Nanobody substitutions against a Trichoderma SSCRP

The target is an SSCRP, a small secreted cysteine-rich protein from the fungus Trichoderma. The site combines a short helical stretch, exposed strands and nearby loops, including the end of the chain.

Target sequence: MRFSEIFTFVACLATTAMAGADDKTPKASPSVYVCEHVGFGGLCRHLGAPLDSCQNVPADLNHKLSAVRPNLAAGVCRFYDDFNCQGNSFISTYPGVSDIVSIHPAFNDKIISFKCTGI

The binder is a nanobody (VHH) with this starting sequence: QVQLVESGGALVQPGGSLRLSCAASGFTFPMTITRWYRQAPGKEREWVAGISSIHGYVKYEDSVKGRFTISRDDARNTVYLQMNSLKPEDTAVYYCAKKTVISITELKTYWGQGTQVTVSS

Backbone model:
Amino acid sequence: MRFSEIFTFVACLATTAMAGADDKTPKASPSVYVCEHVGFGGLCRHLGAPLDSCQNVPADLNHKLSAVRPNLAAGVCRFYDDFNCQGNSFISTYPGVSDIVSIHPAFNDKIISFKCTGI
Amino acid sequence: QVQLVESGGALVQPGGSLRLSCAASGFTFPMTITRWYRQAPGKEREWVAGISSIHGYVKYEDSVKGRFTISRDDARNTVYLQMNSLKPEDTAVYYCAKKTVISITELKTYWGQGTQVTVSS
Repeated sequence: MRFSEIFTFVACLATTAMAGADDKTPKASPSVYVCEHVGFGGLCRHLGAPLDSCQNVPADLNHKLSAVRPNLAAGVCRFYDDFNCQGNSFISTYPGVSDIVSIHPAFNDKIISFKCTGI
Repeated sequence: QVQLVESGGALVQPGGSLRLSCAASGFTFPMTITRWYRQAPGKEREWVAGISSIHGYVKYEDSVKGRFTISRDDARNTVYLQMNSLKPEDTAVYYCAKKTVISITELKTYWGQGTQVTVSS
């Protein structure tokens, strides 16, 4: 004796094909993600990075940064140890510097301003 | 010695197409941003399009979006600007520029000599 299999149409939930992962093409404005602690820990903020325009780090974050990440739209960014893009500097691009203490020790808690090129 | 050589500029009719090339030699630094600029007679030089060698990210000035395409051929160390649906207002000298990270502290810009594009009936 064999079981008869009843063929039942299960209504397939038509999940609208979701766009896959986010498009890597930057649609966001140029910005730099900055954090108080290495590994992008502690207090973090997204700072605007208008093309070729010097940006001073907000007073509550200046002298506190240990990690920086330009977004893709920011292009090449320069980080300075004085206001108004003066003083000593280093260059970074996406994905940034997760550990300024180790990689740029002279700049740990010293970053005060930055400027980015854009694309 | 670092050198950029533009080519492909020509006289074309409205609605035509051209491909500009920016061939680079003497570069030892992989982290670059390549841009196309243009300058029409009596006007300021304006940015047209850019491409990042780091991520391949591209961006266009609004008036050329959908008509112009920037691309790269890393094997030939060349960046292209494909220009379609050309209009008289696209008439200009086209320049390529490379912004190159040459050290942890130094960013340098190199320019080509330019190539003339004329769109005229």

All structures here are computed, and every verdict on binding is a prediction drawn from a modeled interface, with nothing measured. Residues are numbered sequentially along each chain, without an antibody numbering scheme.

At the start, the binder's CDR1 meets the target's tail, T117 to I119, its CDR2 covers target L72 and A73, and its CDR3 lies across target V76, R78 and I91. Each step makes substitutions in the running best, the top-ranked binder so far, and they carry forward only if the variant ranks higher.

Step 1. V58T changes a CDR2 valine that only grazes target T25. Predicted binding to the target under V58T is preserved, and the starting design remains the running best. The threonine just brushes target I119, so this probably trades one marginal contact for another.

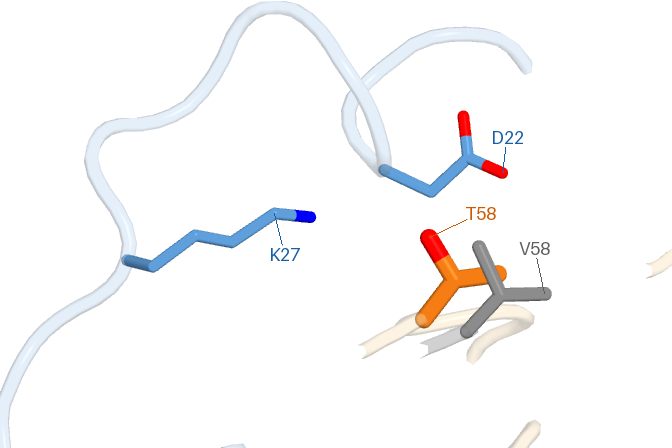
V58T, with the old side chain in gray, the new one in orange and target D22 and K27 in blue. Dashes in these pictures mark polar contacts in a single prediction; the text follows the consensus of the predictions, so the two can differ.

Step 2. G50T replaces a CDR2 glycine in faint contact with target I119, and E106T replaces a CDR3 glutamate that skims target R78 and I91. With this pair included, the binder is expected to fall far below the running best. The model finds no reliable placement for it. A branched side chain may not fit where the glycine sits, though losing a negative charge near R78 could also matter.

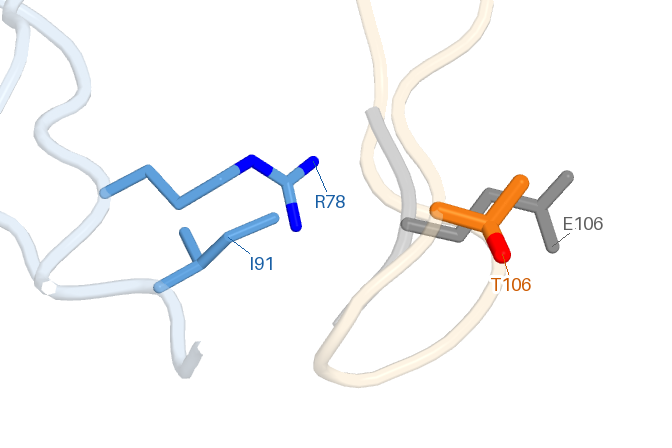
E106T overlaid on the earlier design's pose, with target R78 and I91.

Step 3. G50K changes the same glycine beside target I119, while T105S alters a CDR3 threonine whose backbone hydrogen-bonds to target R78. Modeled binding after these substitutions is much weaker, and the binding geometry becomes uncertain. Lysine could crowd the target's tail, and serine lacks a methyl group that may help shape CDR3, but the effects cannot be separated.

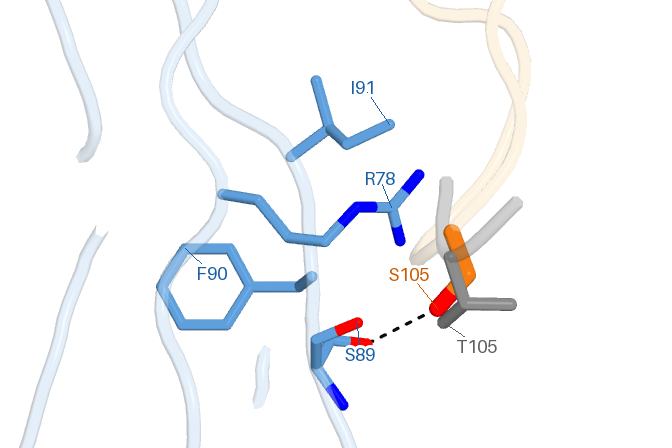
T105S with target R78, S89, F90 and I91.

Step 4. R35I removes a CDR1 arginine that hydrogen-bonds to the backbone of target T117, G118 and I119 and rests against I119. V101D changes a CDR3 valine nestled against target V76 and I91. Predicted binding under the pair is severely impaired, with no dependable pose. Either could be responsible: isoleucine's side chain cannot donate hydrogen bonds, and aspartate brings a charge to a hydrophobic patch.

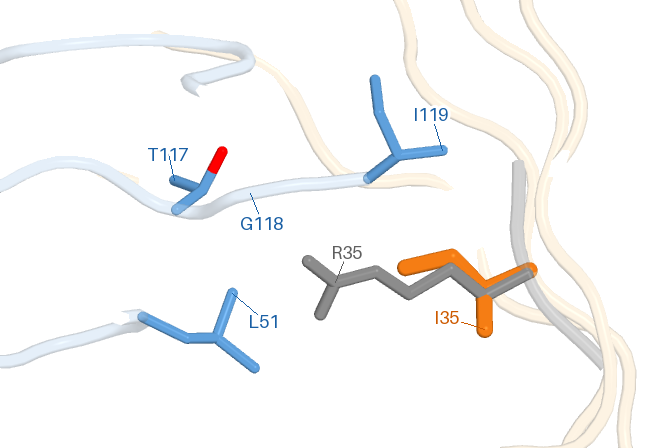
R35I overlaid on the earlier pose, with target L51, T117, G118 and I119.

Step 5. M31K replaces a CDR1 methionine lying against target T93, and R35Y replaces the arginine that holds the target's tail. With both included, the binder is predicted to trail the running best by a wide margin. No convincing complex emerges. A rigid tyrosine probably cannot reproduce arginine's spread of backbone hydrogen bonds, although the new lysine may share the blame.

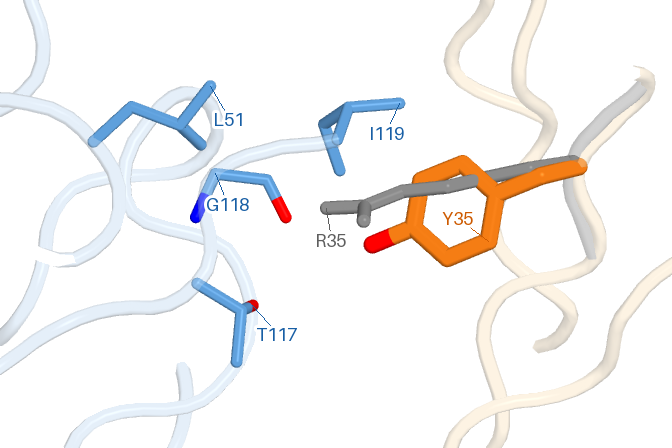
R35Y overlaid on the earlier pose, with target L51 and T117 to I119.

Step 6. K99H and L107R change CDR3 residues that sit against target T117 and V76, respectively. Computed binding after these substitutions is far weaker. The pose is too uncertain to read contacts from. Arginine seems a poor partner for the nonpolar V76, and a histidine ring may fit beside T117 less easily than lysine's flexible chain.

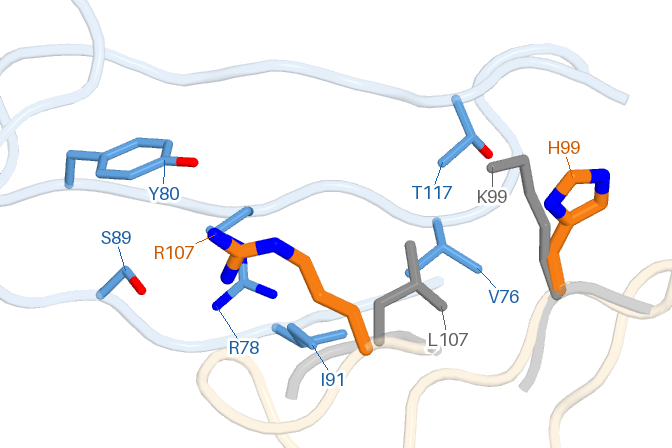
L107R and K99H overlaid on the earlier pose, with target residues including V76, R78, I91 and T117.

Step 7. I33S shrinks a CDR1 isoleucine that contacts target G75, V76 and I119, and K59V shortens a CDR2 lysine that also leans on I119. Binding under this pair is predicted to be greatly impaired, and the model cannot place the binder with confidence. Both substitutions take away hydrocarbon around I119, which plausibly leaves that side chain without a snug seat.

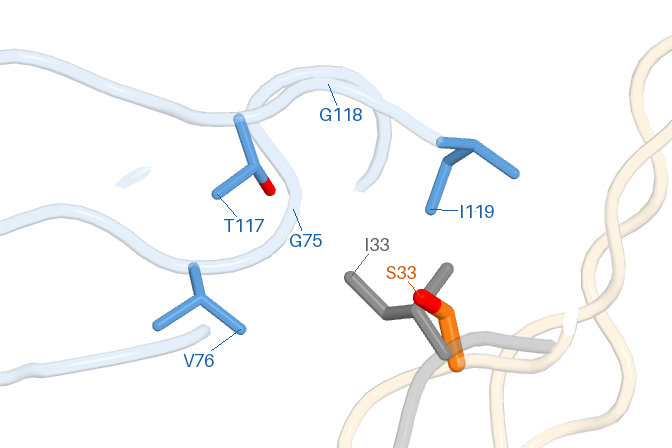
I33S overlaid on the earlier pose, with target G75, V76 and T117 to I119.

Step 8. V58D changes the valine that grazes target T25, and I104D changes a CDR3 isoleucine joined to target I91 by a hydrogen bond between their backbones. With both aspartates included, the binder is expected to outbind the running best, and it takes over that role. The pose shifts, and binder D58 forms a salt bridge with target K27. Binder D104 keeps the backbone bond and adds contact with target H104, while binder Y57 moves from target T25 and P26 to K27. Acidic side chains likely suit these lysine and histidine neighbors, but neither substitution can be credited alone.

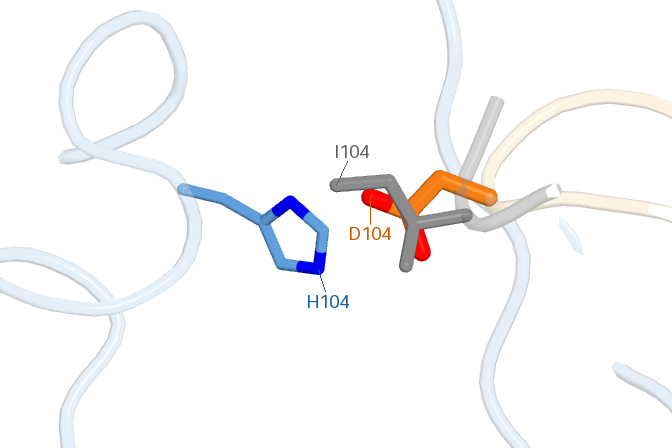
I104D with target H104.

Step 9. M31I changes the CDR1 methionine, which has no consistent target contact in the current pose. Predicted binding after M31I is about the same, so methionine stays. The pose moves, but isoleucine finds no lasting partner either, which may be why the exchange matters so little here.

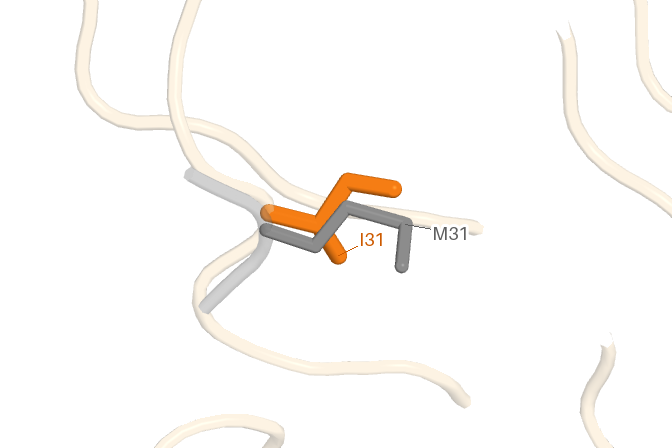
M31I with the old binder overlaid on the new pose and no target residue near enough to draw.

Step 10. V101M lengthens the valine against target V76 and I91, and L107T puts a smaller, polar residue in place of the leucine on V76. Modeled binding under these substitutions is sharply impaired, leaving no trustworthy pose. Methionine may be too long for the valine's space, and threonine may cover the hydrophobic patch poorly.

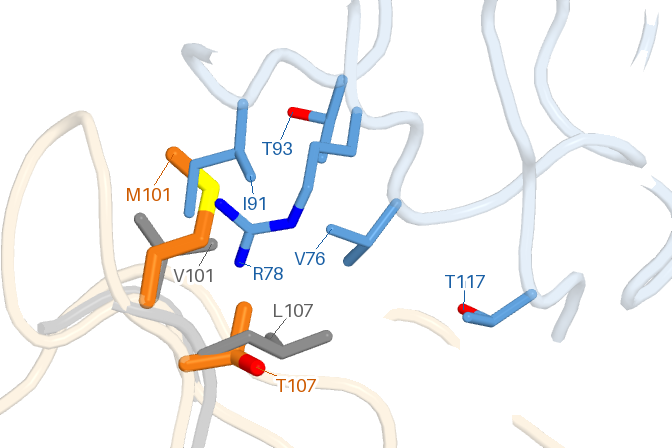
V101M and L107T with target V76, R78, I91, T93 and T117.

Step 11. K99L replaces the CDR3 lysine resting on target T117. With K99L included, the binder is predicted to outbind the running best, and the leucine carries forward alongside D58 and D104. It touches the same T117 in a shifted pose, so no new partner explains the gain. Leucine may offer similar nonpolar contact without the cost of partly burying a charge.

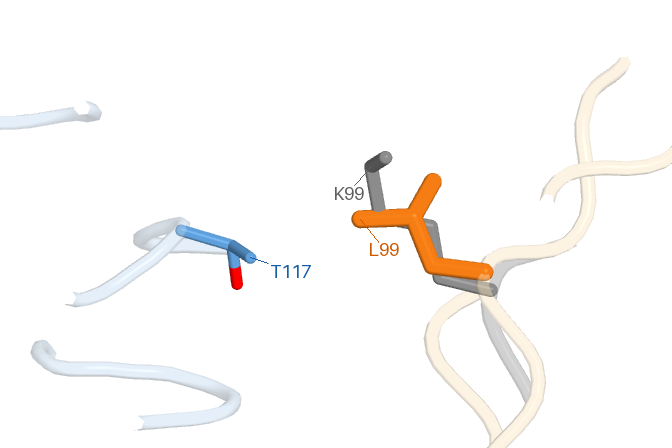
K99L with target T117.

Step 12. M31I changes the methionine, now back against target T93, and L107A trims the leucine on target V76. Computed binding after the pair is weaker. Binder I31 has no stable contact, and A107 only skims target R78 and I91. Binder L99 leaves target T117 for V76, and binder K59 loses target I119. The looser hold on the tail and on T93 may account for the decline.

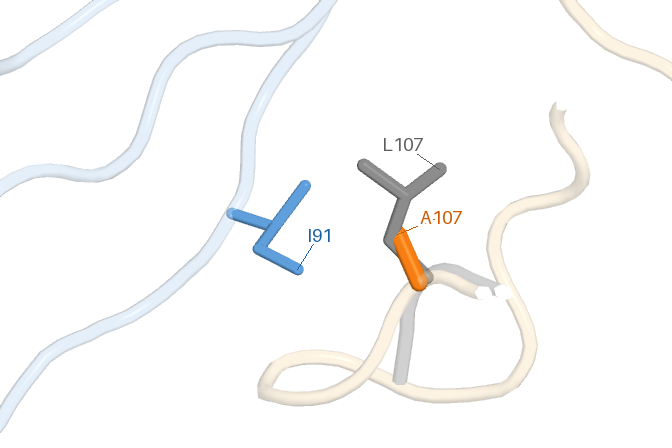
L107A with target I91, the old binder overlaid on the new pose.

Step 13. L99N puts a polar amide in place of the leucine on target T117, and T105S changes the threonine whose backbone bonds to target R78. Predicted binding under these substitutions is heavily impaired. Binder S105 keeps that bond, but N99 makes no sustained contact and D104 loses target H104. Binder H55 gains a hydrogen bond to the backbone of target Y94, apparently too little to compensate. Lost nonpolar contact at position 99 is a likely contributor.

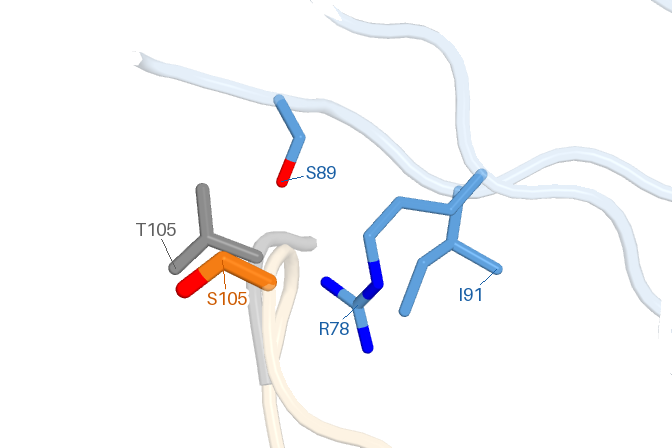
T105S with target R78, S89 and I91.

Step 14. S103L enlarges a CDR3 serine that lightly touches target I91, and T105S again alters the residue bonded to target R78. With these included, the binder is expected to underperform the running best badly. The backbone bond survives, but binder L103 finds no steady partner and V101 loses target V76. Either substitution might reshape the loop enough to pull the valine away.

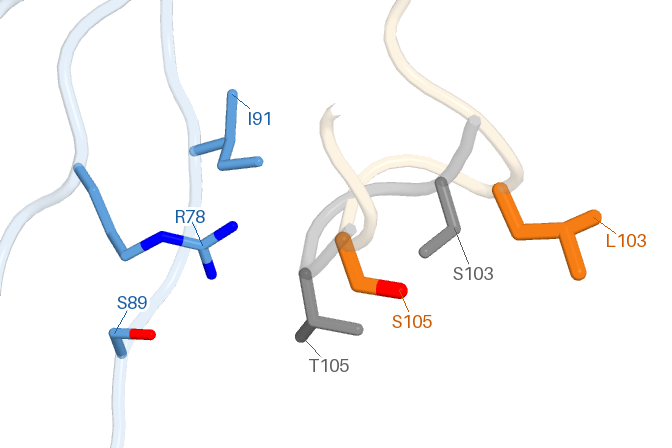
T105S and S103L with target R78, S89 and I91.

Step 15. T100V changes a CDR3 threonine with no regular target contact, and L107A shortens the leucine on target V76. Predicted binding after the pair is stronger, and both join the running best. Binder V100 still has no steady contact, and A107 merely brushes target R78 and I91. The pose shifts, however, and binder L99 reaches target V76 while keeping T117. Since L107A also appears in the weaker variant of step 12, its partner substitution seems to matter. Perhaps V100 supports a loop shape that lets L99 use the vacated space.

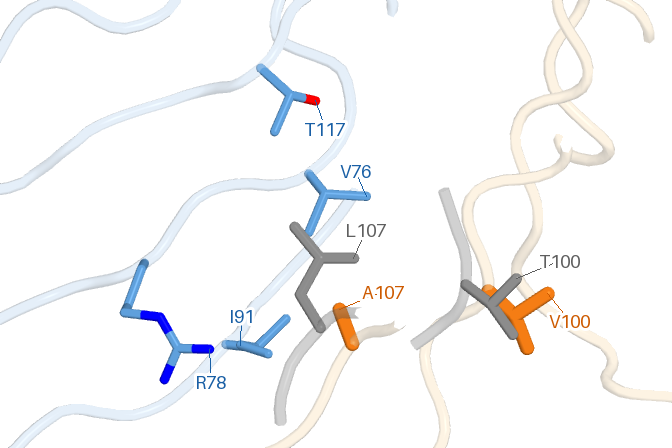
L107A and T100V with target V76, R78, I91 and T117.

Step 16. D58T replaces the aspartate paired with target K27, and V101I slightly enlarges the valine on target V76 and I91. Modeled binding under these substitutions is greatly impaired. In the shifted pose, the salt bridge is gone and binder Y57 also loses K27. Binder I101 keeps the valine's partners, while R35 and H55 gain hydrogen bonds to target T117 and the Y94 backbone, respectively. Releasing K27 is a plausible cause, but crowding by isoleucine could contribute too.

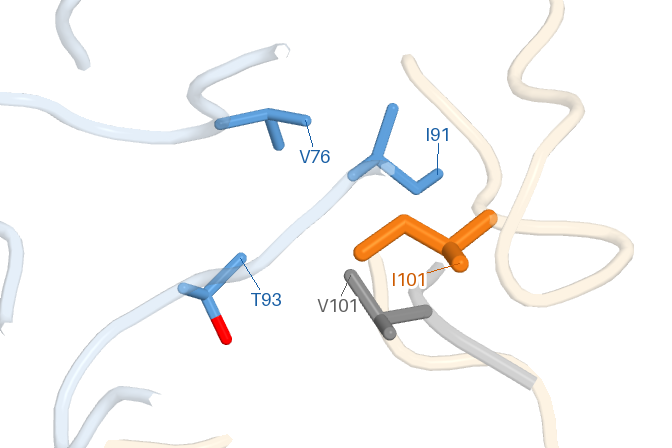
V101I with target V76, I91 and T93.

Step 17. V101K alone replaces the valine against target V76 and I91. With this lysine included, the binder is predicted to fall far short of the running best. The pose shifts, and the lysine keeps contact with I91 but loses V76. A long, charged side chain probably cannot match a compact valine on this hydrophobic surface.

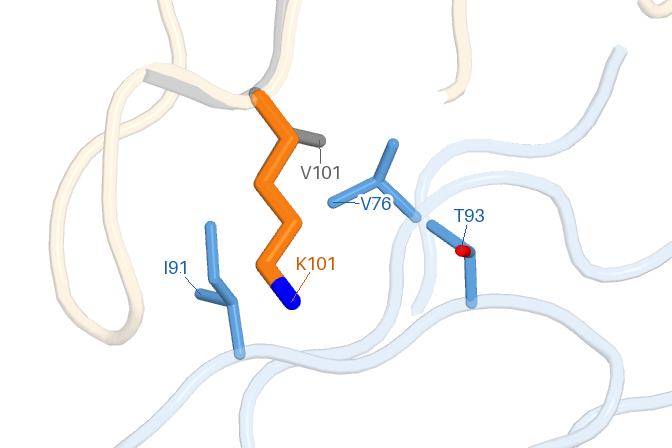
V101K with target V76, I91 and T93.

The best design overall is the variant from step 15, which carries V58D, K99L, T100V, I104D and L107A. It is predicted to bind far better than the start, and its interface is modeled with confidence.

Final sequence: QVQLVESGGALVQPGGSLRLSCAASGFTFPMTITRWYRQAPGKEREWVAGISSIHGYDKYEDSVKGRFTISRDDARNTVYLQMNSLKPEDTAVYYCAKLVVISDTEAKTYWGQGTQVTVSS

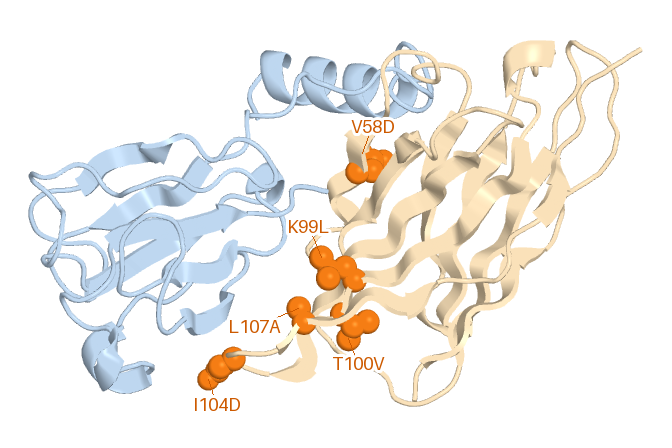
The whole final complex, with the target in pale blue, the binder in pale orange and the side chains that differ from the start as orange spheres.

Against this target, the predictions favor a binder that encloses the tail. Binder R35 hydrogen-bonds to the backbone of target G118 and I119, framework W47 bonds to that of I119, and both join I33, Y57 and K59 in surrounding that last residue. Nearby, the rings of binder H55 and Y57 cover target L72, with H55 also against Y94 and Y57 against A73 and K27.

In CDR3, the predictions favor nonpolar side chains of fitting size: valine at 101 for target V76 and I91, and leucine at 99 for target V76 and T117. Alanine at 107 is favored in the company of valine at 100. The backbone at binder 104 and 105 hydrogen-bonds to target I91 and R78, and aspartates at binder 58 and 104 are favored as a pair, facing target K27 and H104.

The clearest thing to avoid is lysine at binder 101, and every other replacement of that valine also belongs to a much weaker predicted binder. The remaining cautions come from paired substitutions, so individual blame is uncertain. The predictions favor keeping the binder's R35, I33, K59 and T105, leaving G50 small, and keeping polar or charged side chains away from positions 99 and 107.